# Shaping a nanobody against endoribonuclease YbeY

The target is the endoribonuclease YbeY, and the binder is a nanobody of 113 residues.

Target sequence: MNQVIDLQQKIQFDIAAICSYADSLSDAIAEAAGKTFSVAFISNERMKQLNSTFRGKDAATDVLSFPFEAQPFEPESDEIGDIVISAEQAQKQAAENGLSLEGEIKQLILHGVLHLCGYDHETDDGEMNARELELRDELGI

Starting binder: DVQLQASGGGSVQAGGSLRLSCVASQNISRLSALGWYRQVPGSQRERVALIFIGDTNYAGSVEGRFTISRDNAKNSIYLQMNNLKPEDSAVYYCRAGLGRVYWGQGTQVTVSS

Modelled complex:
Amino acid sequence: MNQVIDLQQKIQFDIAAICSYADSLSDAIAEAAGKTFSVAFISNERMKQLNSTFRGKDAATDVLSFPFEAQPFEPESDEIGDIVISAEQAQKQAAENGLSLEGEIKQLILHGVLHLCGYDHETDDGEMNARELELRDELGI
Amino acid sequence: DVQLQASGGGSVQAGGSLRLSCVASQNISRLSALGWYRQVPGSQRERVALIFIGDTNYAGSVEGRFTISRDNAKNSIYLQMNNLKPEDSAVYYCRAGLGRVYWGQGTQVTVSS
Repeated sequence: MNQVIDLQQKIQFDIAAICSYADSLSDAIAEAAGKTFSVAFISNERMKQLNSTFRGKDAATDVLSFPFEAQPFEPESDEIGDIVISAEQAQKQAAENGLSLEGEIKQLILHGVLHLCGYDHETDDGEMNARELELRDELGI
Repeated sequence: DVQLQASGGGSVQAGGSLRLSCVASQNISRLSALGWYRQVPGSQRERVALIFIGDTNYAGSVEGRFTISRDNAKNSIYLQMNNLKPEDSAVYYCRAGLGRVYWGQGTQVTVSS
């Protein structure tokens, strides 16, 4: 079961629907089969802090992905990492993209999961974009 | 490299209390996520409590009974567990960081009815 954690209080959305969607991704995405991930929803303020710390940018962004790297002394784990989403940025982008907030969140989670699975659209030859579009079609998002 | 040492587990009767401690080998004040997780054999490791920057979150099964806290001067994370139930029996792990994630070695909590 994938964990979804809401750590902000400004933006309302159906957390139960997002939990169900996150679990469906483990079945739909071959690269994530048998693996787990977490999704945390935070404020723009917290996202600015993370984005500054990890990417050196003084701004909020919509999603950050943190692939898990096991330490030598840790138990074996099926966890692949953590996804952190700014709920406020997702709301803004949903409006700009003509999507519902829930629809935008689902797309951001899918994008984050592909990053946890090792895709990197900044250094690839389009493989991530192609895979993302294929999965969005299969998932109806 | 940050190394985490968890302690404070043990056996207790239902309704009892335990306090878990997790001491880091290095300064944890800049780590964005600090938490406690637990695992029963054959199951996935589950989040129990999390400090994320300035926010806390608890699994529904422990809310109101468990309290996570930190002491930056001691590089320590704590889990106060009250009103323990047999379902709380598990190996408990502390976790720190985002991006580069560090796990403590587990400490066993056993709650007998």

Numbering runs sequentially along each chain rather than following an antibody scheme. All structures and binding effects here are inferred by computation, not observed.

In the starting design, binder F52 and I53 in CDR2 meet a surface that includes target L7, R46 and L50, while binder D55 forms a salt bridge with target R46. In CDR3, binder L98 lies against target L50, F54, F66 and D82, and binder R95 and R100 pair with target D82 and E69, respectively. Binder V101 rests on target F68. The framework joins in, with binder Q44 and R47 reaching the target's N-terminal segment.

Each variant is built from, and compared with, the best design so far, called the reference. The starting design is the first reference.

## 1. L98I

Binder L98, in CDR3, sits against target L50, F54, F66 and D82. Under the L98I variant, interaction with the target is predicted to be disfavoured. The model can no longer place the binder with confidence. Isoleucine is as hydrophobic as leucine but branches closer to the backbone, so shape probably matters at this site.

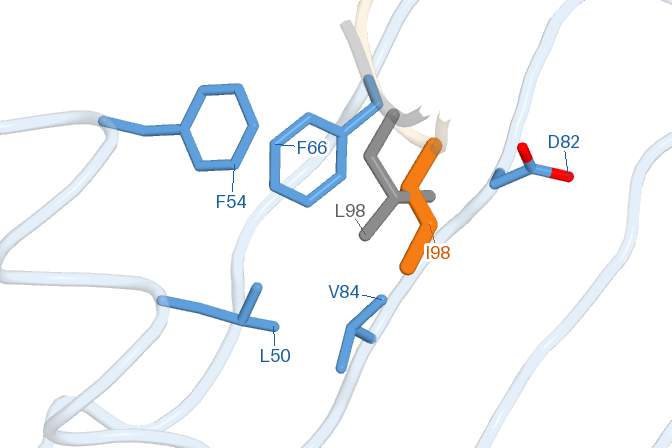
L98I overlaid on the reference pose near target L50, F54, F66 and D82, with the old side chain gray, the new one orange and target residues blue. Throughout, dashed lines are the polar contacts of just the one model drawn; some don't hold up in repeat predictions, and the text doesn't count them.

## 2. V101L

Binder V101, in CDR3, rests on F68 in a target loop. With leucine here, predicted binding goes down, and no reliable binding arrangement emerges. The extra carbon may be more than the space beside the aromatic ring can take. V101 stays.

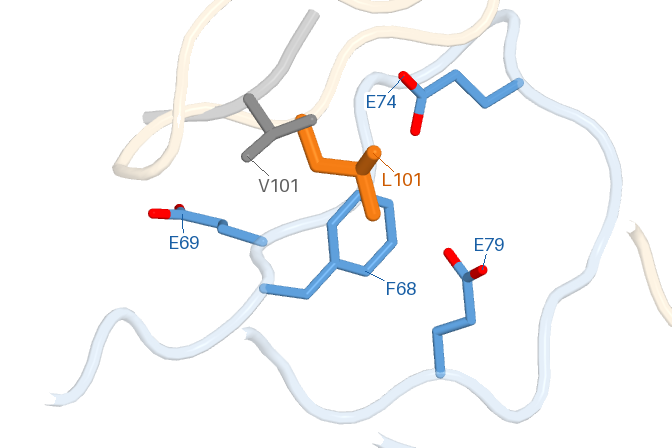
V101L overlaid on the reference pose near target F68, E69, E74 and E79.

## 3. D55E+G99R

Binder D55 forms the salt bridge with target R46, while binder G99 only grazes target F66 and P67. With D55E+G99R, the modelled hold on the target loosens, and the binder's position becomes uncertain. Glutamate keeps the charge but moves it outward, and arginine adds bulk where there was no side chain. Either could be responsible.

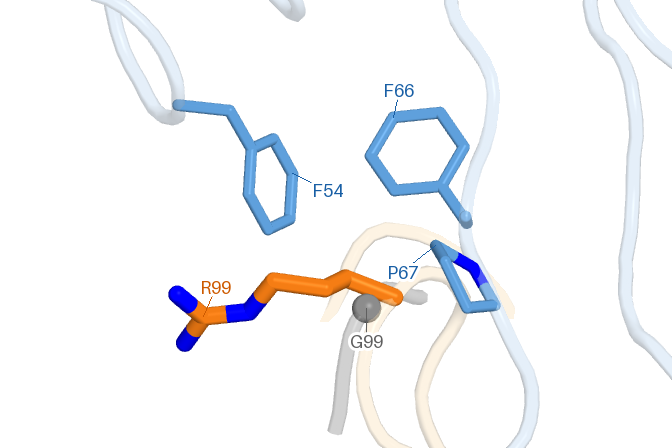
G99R overlaid on the reference pose near target F54, F66 and P67.

## 4. G99S

This variant puts a small polar side chain on binder G99, which lightly brushes target F66 and P67. G99S is a predicted loss for binding, with no dependable pose. Glycine permits backbone angles that other residues resist, so CDR3 may need it to turn, or there may simply be no room.

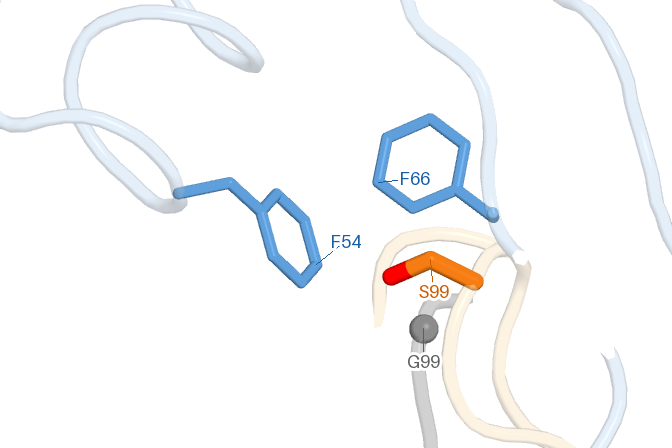
G99S overlaid on the reference pose near target F54 and F66.

## 5. S32G

Binder S32, in CDR1, makes marginal contact with target L50 and F54. In silico, S32G should leave affinity about the same. The glycine has no persistent target contact. Elsewhere, the backbones of binder I53 and G99 gain hydrogen bonds to target R46 and E69, respectively, while binder F52 loses contact with target L50. The serine seems to contribute little, and the reference is unchanged.

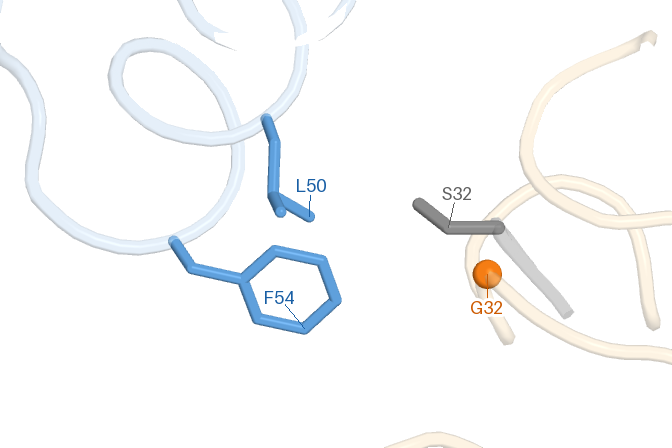
S32G beside target L50 and F54.

## 6. F52G

The ring of binder F52, in CDR2, touches target L7, I42, L50 and V84. Under the F52G variant, interaction is expected to be disfavoured. The complex is no longer predicted with confidence. Removing the whole side chain probably leaves a hydrophobic patch uncovered and may also make CDR2 more flexible.

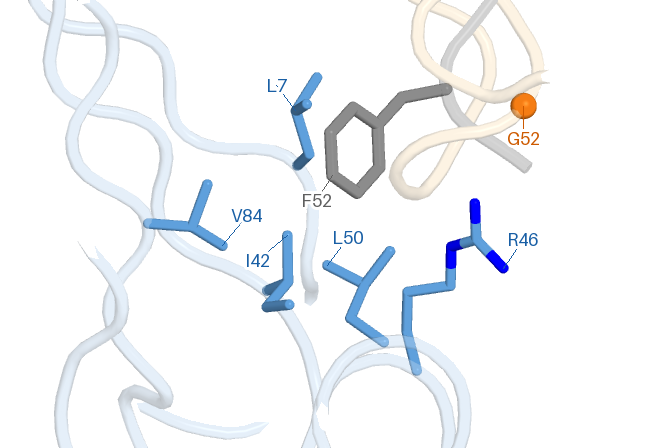
F52G with target L7, I42, R46, L50 and V84.

## 7. I53D

Binder I53, in CDR2, leans on R46 and L50 in a target helix. For I53D, computed binding goes down, and no trustworthy pose results. An aspartate near an arginine might look attractive, but the surface here is probably formed by leucine and the hydrocarbon stem of the arginine, a poor setting for a short charged group.

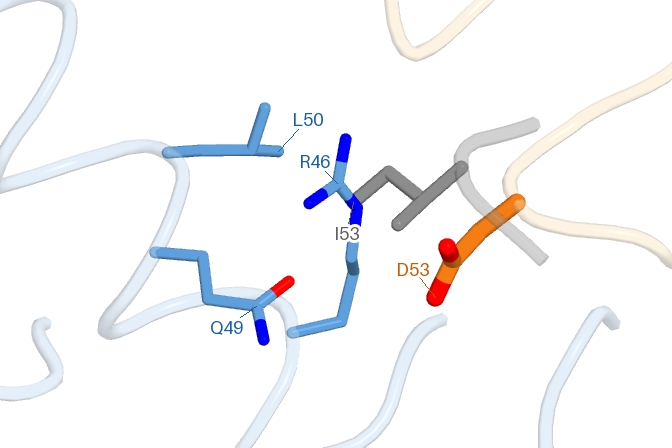
I53D beside target R46, Q49 and L50.

## 8. G99R

Arginine now replaces binder G99, at the edge of target F66 and P67, with no accompanying change. With G99R, the binder's predicted hold loosens and its placement is unresolved. This change alone could therefore account for variant 3. Since serine also fares poorly, the position seems to need glycine's small size or backbone freedom.

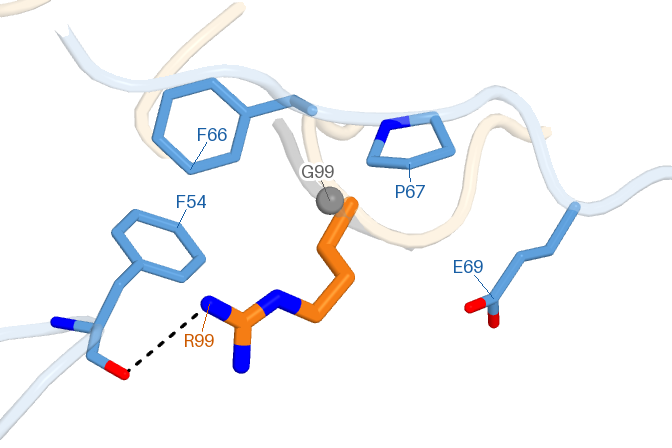
G99R with target F54, F66, P67 and E69.

## 9. D55P

Proline takes the place of binder D55, the salt-bridge partner of target R46. D55P is a loss for binding in the model, which finds no convincing complex. Proline both removes the negative charge and constrains the CDR2 backbone, and the two effects cannot be separated.

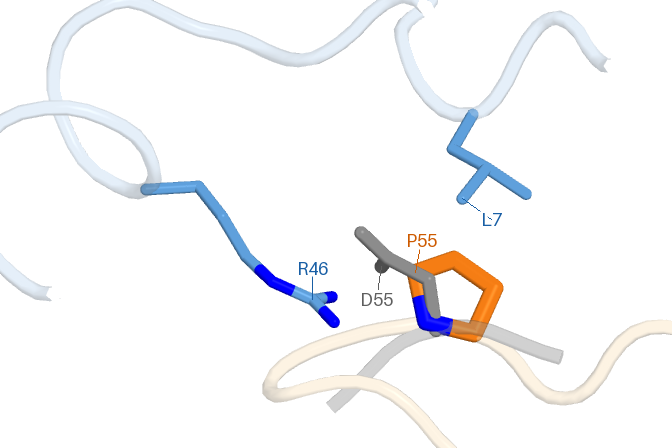
D55P near target L7 and R46.

## 10. F52L

Leucine replaces binder F52, whose ring contacts target L7, I42, L50 and V84. In silico, F52L should raise affinity greatly. Binder L52 keeps only the contact with target L7, while neighbouring I53 gains one with target Q49.

A shorter contact list does not itself explain such a large gain. Possibly the ring is too bulky for CDR2 to settle well, whereas leucine fits and still supplies the hydrophobic surface that glycine lacks. F52L becomes the reference.

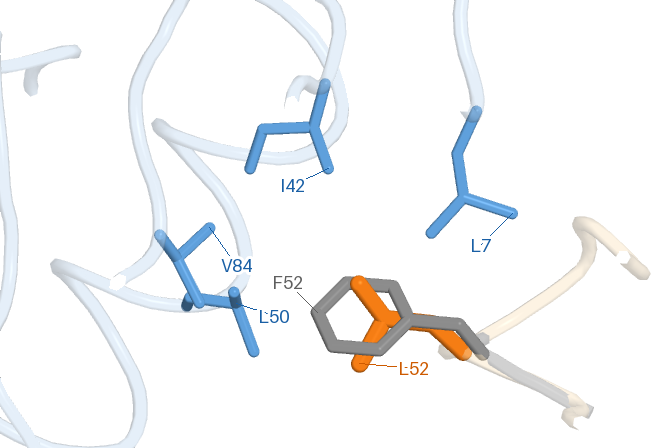
F52L with target L7, I42, L50 and V84.

## 11. I53D

Aspartate is tried again at binder I53, which now touches target R46, Q49 and L50. Under this variant, predicted interaction is strongly disfavoured, and again the binder cannot be placed reliably. Agreement across two backgrounds supports the inference that this helix face needs a nonpolar partner.

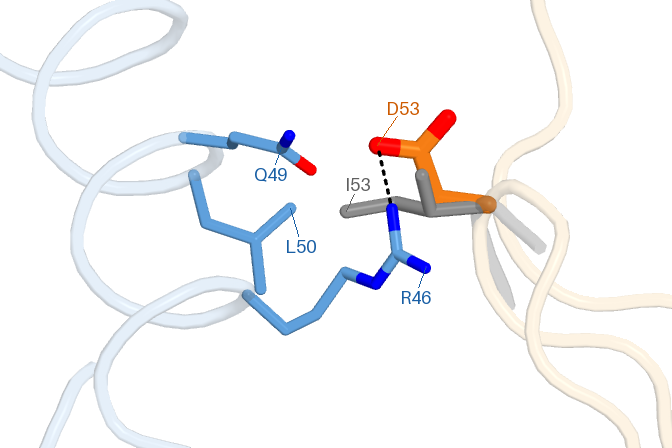
I53D alongside target R46, Q49 and L50.

## 12. I53L+T56I

Both changes fall in CDR2, where binder I53 covers target R46, Q49 and L50, and binder T56 just reaches target L7. With the pair, predicted binding goes up. Binder L53 keeps all three contacts and adds a hydrogen bond from its backbone to target R46, while I56 remains only marginally in touch with target L7.

Leucine may seat the loop better against the helix, but neither change is tested alone, so the credit belongs to the pair. Both join F52L in the reference.

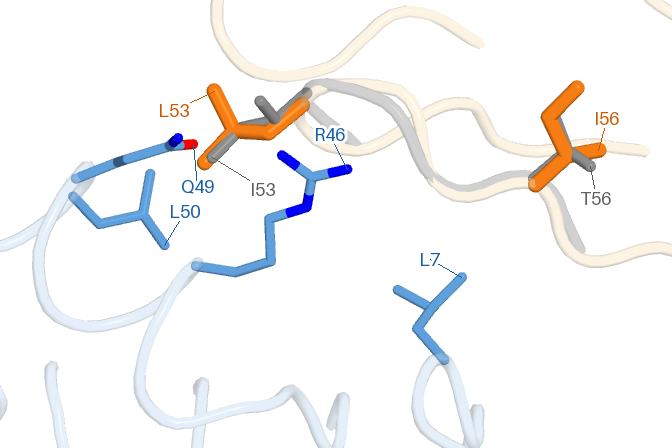
I53L+T56I with target L7, R46, Q49 and L50.

## 13. S32R+L52P

Binder S32 skims target L50 and F54, and binder L52 rests against target L7. With S32R+L52P, the computed hold on the target loosens sharply, leaving no credible pose. Arginine could crowd the helix, and proline could distort CDR2 while giving up leucine's reach. This variant cannot apportion the effect.

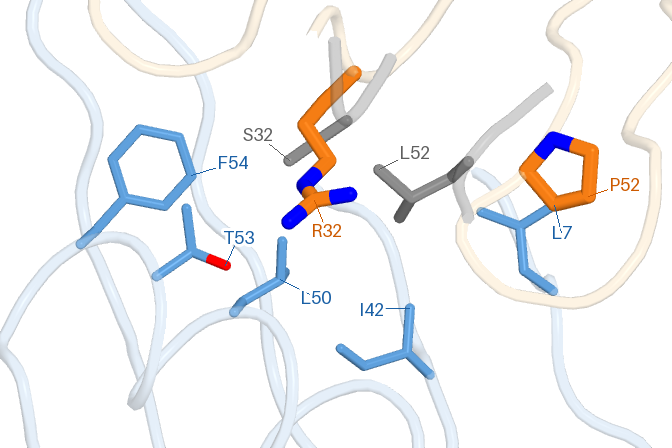
S32R+L52P overlaid on the reference pose near target L7, I42, L50, T53 and F54.

## 14. D55S+R100Q

Binder D55 now lies against target L7 and R46 and keeps its salt bridge with the latter, while binder R100 pairs with target E69. D55S+R100Q is a large predicted loss for binding, and the arrangement of the complex becomes doubtful. Neutral side chains replace two charged ones, removing both ion pairs. That is a plausible cause, though the share of each is unknown.

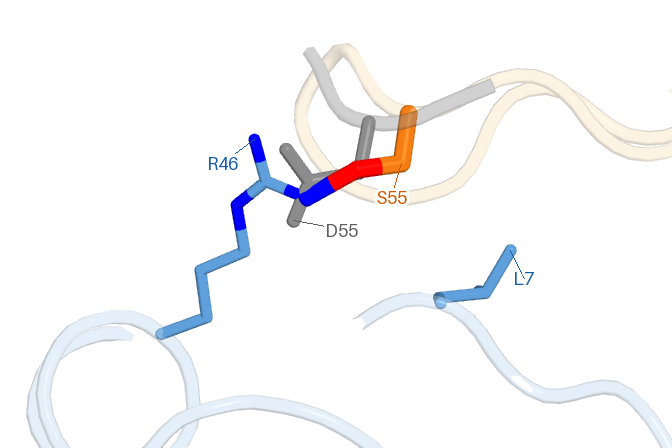
D55S near target L7 and R46.

## 15. A33M

Binder A33, in CDR1, has no persistent contact with the target. In silico, A33M should raise affinity. Methionine makes no steady target contact either, but binder L50 gains a contact with target L7, and binder R100 gains a hydrogen bond to target Q71.

The effect appears indirect: the longer side chain may fill space within the nanobody and support its binding loops. A33M is added to the reference.

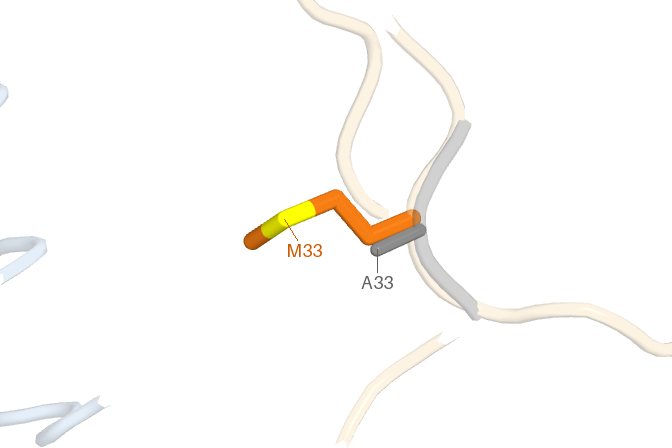
A33M, with no target residue close enough to be drawn.

## 16. D55E+L98F

Binder D55 contacts target L7 and pairs with target R46, and binder L98 nestles among target L50, F54, F66 and D82. Under D55E+L98F, interaction is predicted to be heavily disfavoured, with no well-supported pose. Each change keeps the general chemistry but enlarges the side chain. A tight fit at position 98 would agree with variant 1, although glutamate may also contribute.

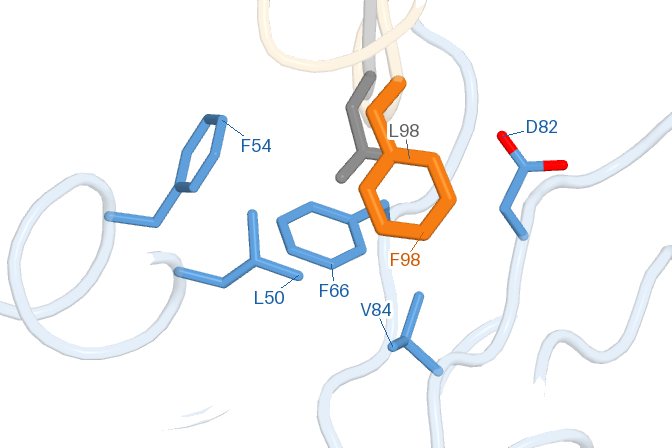
L98F overlaid on the reference pose near target L50, F54, F66, D82 and V84.

## 17. S32R

Arginine alone replaces binder S32, on the fringe of target L50 and F54. For this change, modelled binding goes down. Binder R32 lies against both residues and hydrogen-bonds to target T53, but binder R100 loses its hydrogen bond to target Q71.

Since glycine is tolerated here, the added bulk may nudge the binder out of its preferred position. The pose survives, which suggests that L52P contributes to the larger loss in variant 13, although the reference has since changed.

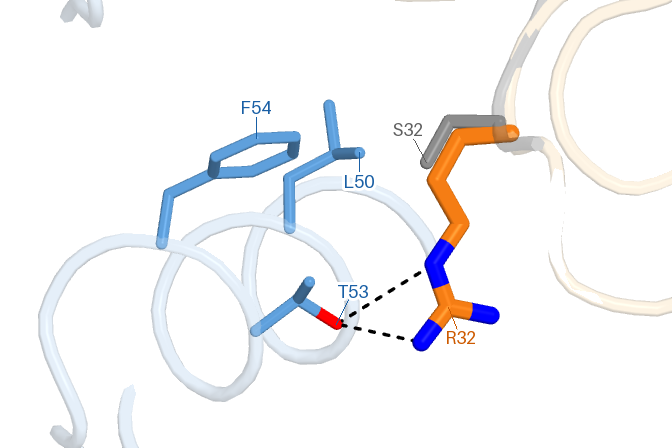
S32R with target L50, T53 and F54.

## 18. L53Q

Binder L53 covers target R46, Q49 and L50, and its backbone hydrogen-bonds to target R46. With L53Q, the expected hold on the target loosens. Glutamine keeps that hydrogen bond and the contact with target L50, but loses the packing against target R46 and Q49. Binder R100 also loses its bond to target Q71. As with aspartate, a polar group seems ill suited to this surface, and L53 stays.

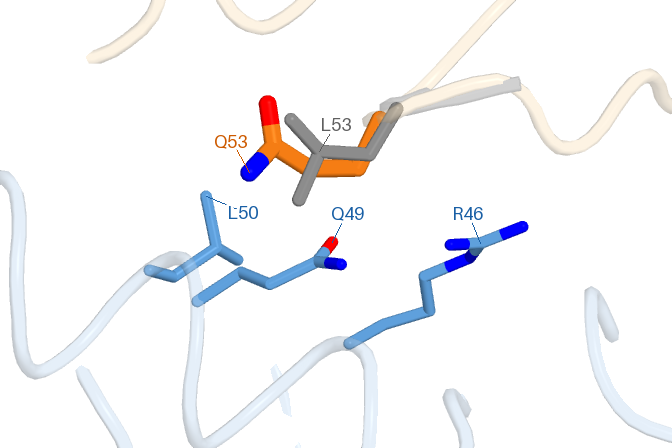
L53Q beside target R46, Q49 and L50.

## The resulting design

The best design overall is variant 15, carrying A33M+F52L+I53L+T56I. It is predicted to bind far better than the starting design, and its interface is modelled with confidence.

Final binder: DVQLQASGGGSVQAGGSLRLSCVASQNISRLSMLGWYRQVPGSQRERVALILLGDINYAGSVEGRFTISRDNAKNSIYLQMNNLKPEDSAVYYCRAGLGRVYWGQGTQVTVSS

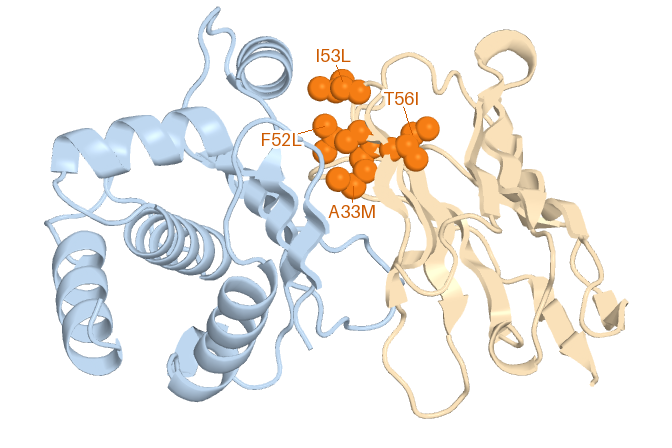
The whole final complex, with the target pale blue, the binder pale orange and the side chains that differ from the start as orange spheres.

## What YbeY wants from a binder

The predictions favour aliphatic side chains of the right size and shape. These are binder L52 against target L7, L53 across target R46, Q49 and L50, L98 among target L50, F54, F66 and D82, and V101 on target F68. Glycine is preferred at binder 99, a small residue at 32 and methionine, apparently as indirect support, at 33. Binder I56 is supported only together with L53.

Polar contacts surround this packing. The predictions favour keeping binder D55 opposite target R46, although no variant isolates its charge. Binder R100 ends up hydrogen-bonded to target Q71, and is changed only as part of a pair. The final model also has untested salt bridges from binder R95 to target D82 and from binder R45 to target E79, while binder Q44, R45, R47, L50 and N57 engage the target's N-terminal segment.

The predictions argue against polar residues at binder 53, glycine or an aromatic ring at 52, proline at 55 and probably 52, arginine at 32, and added side chains at 99. Even conservative swaps at 98 and 101 are disfavoured. On this surface, modelled binding appears to depend more on fit than on the number of contacts.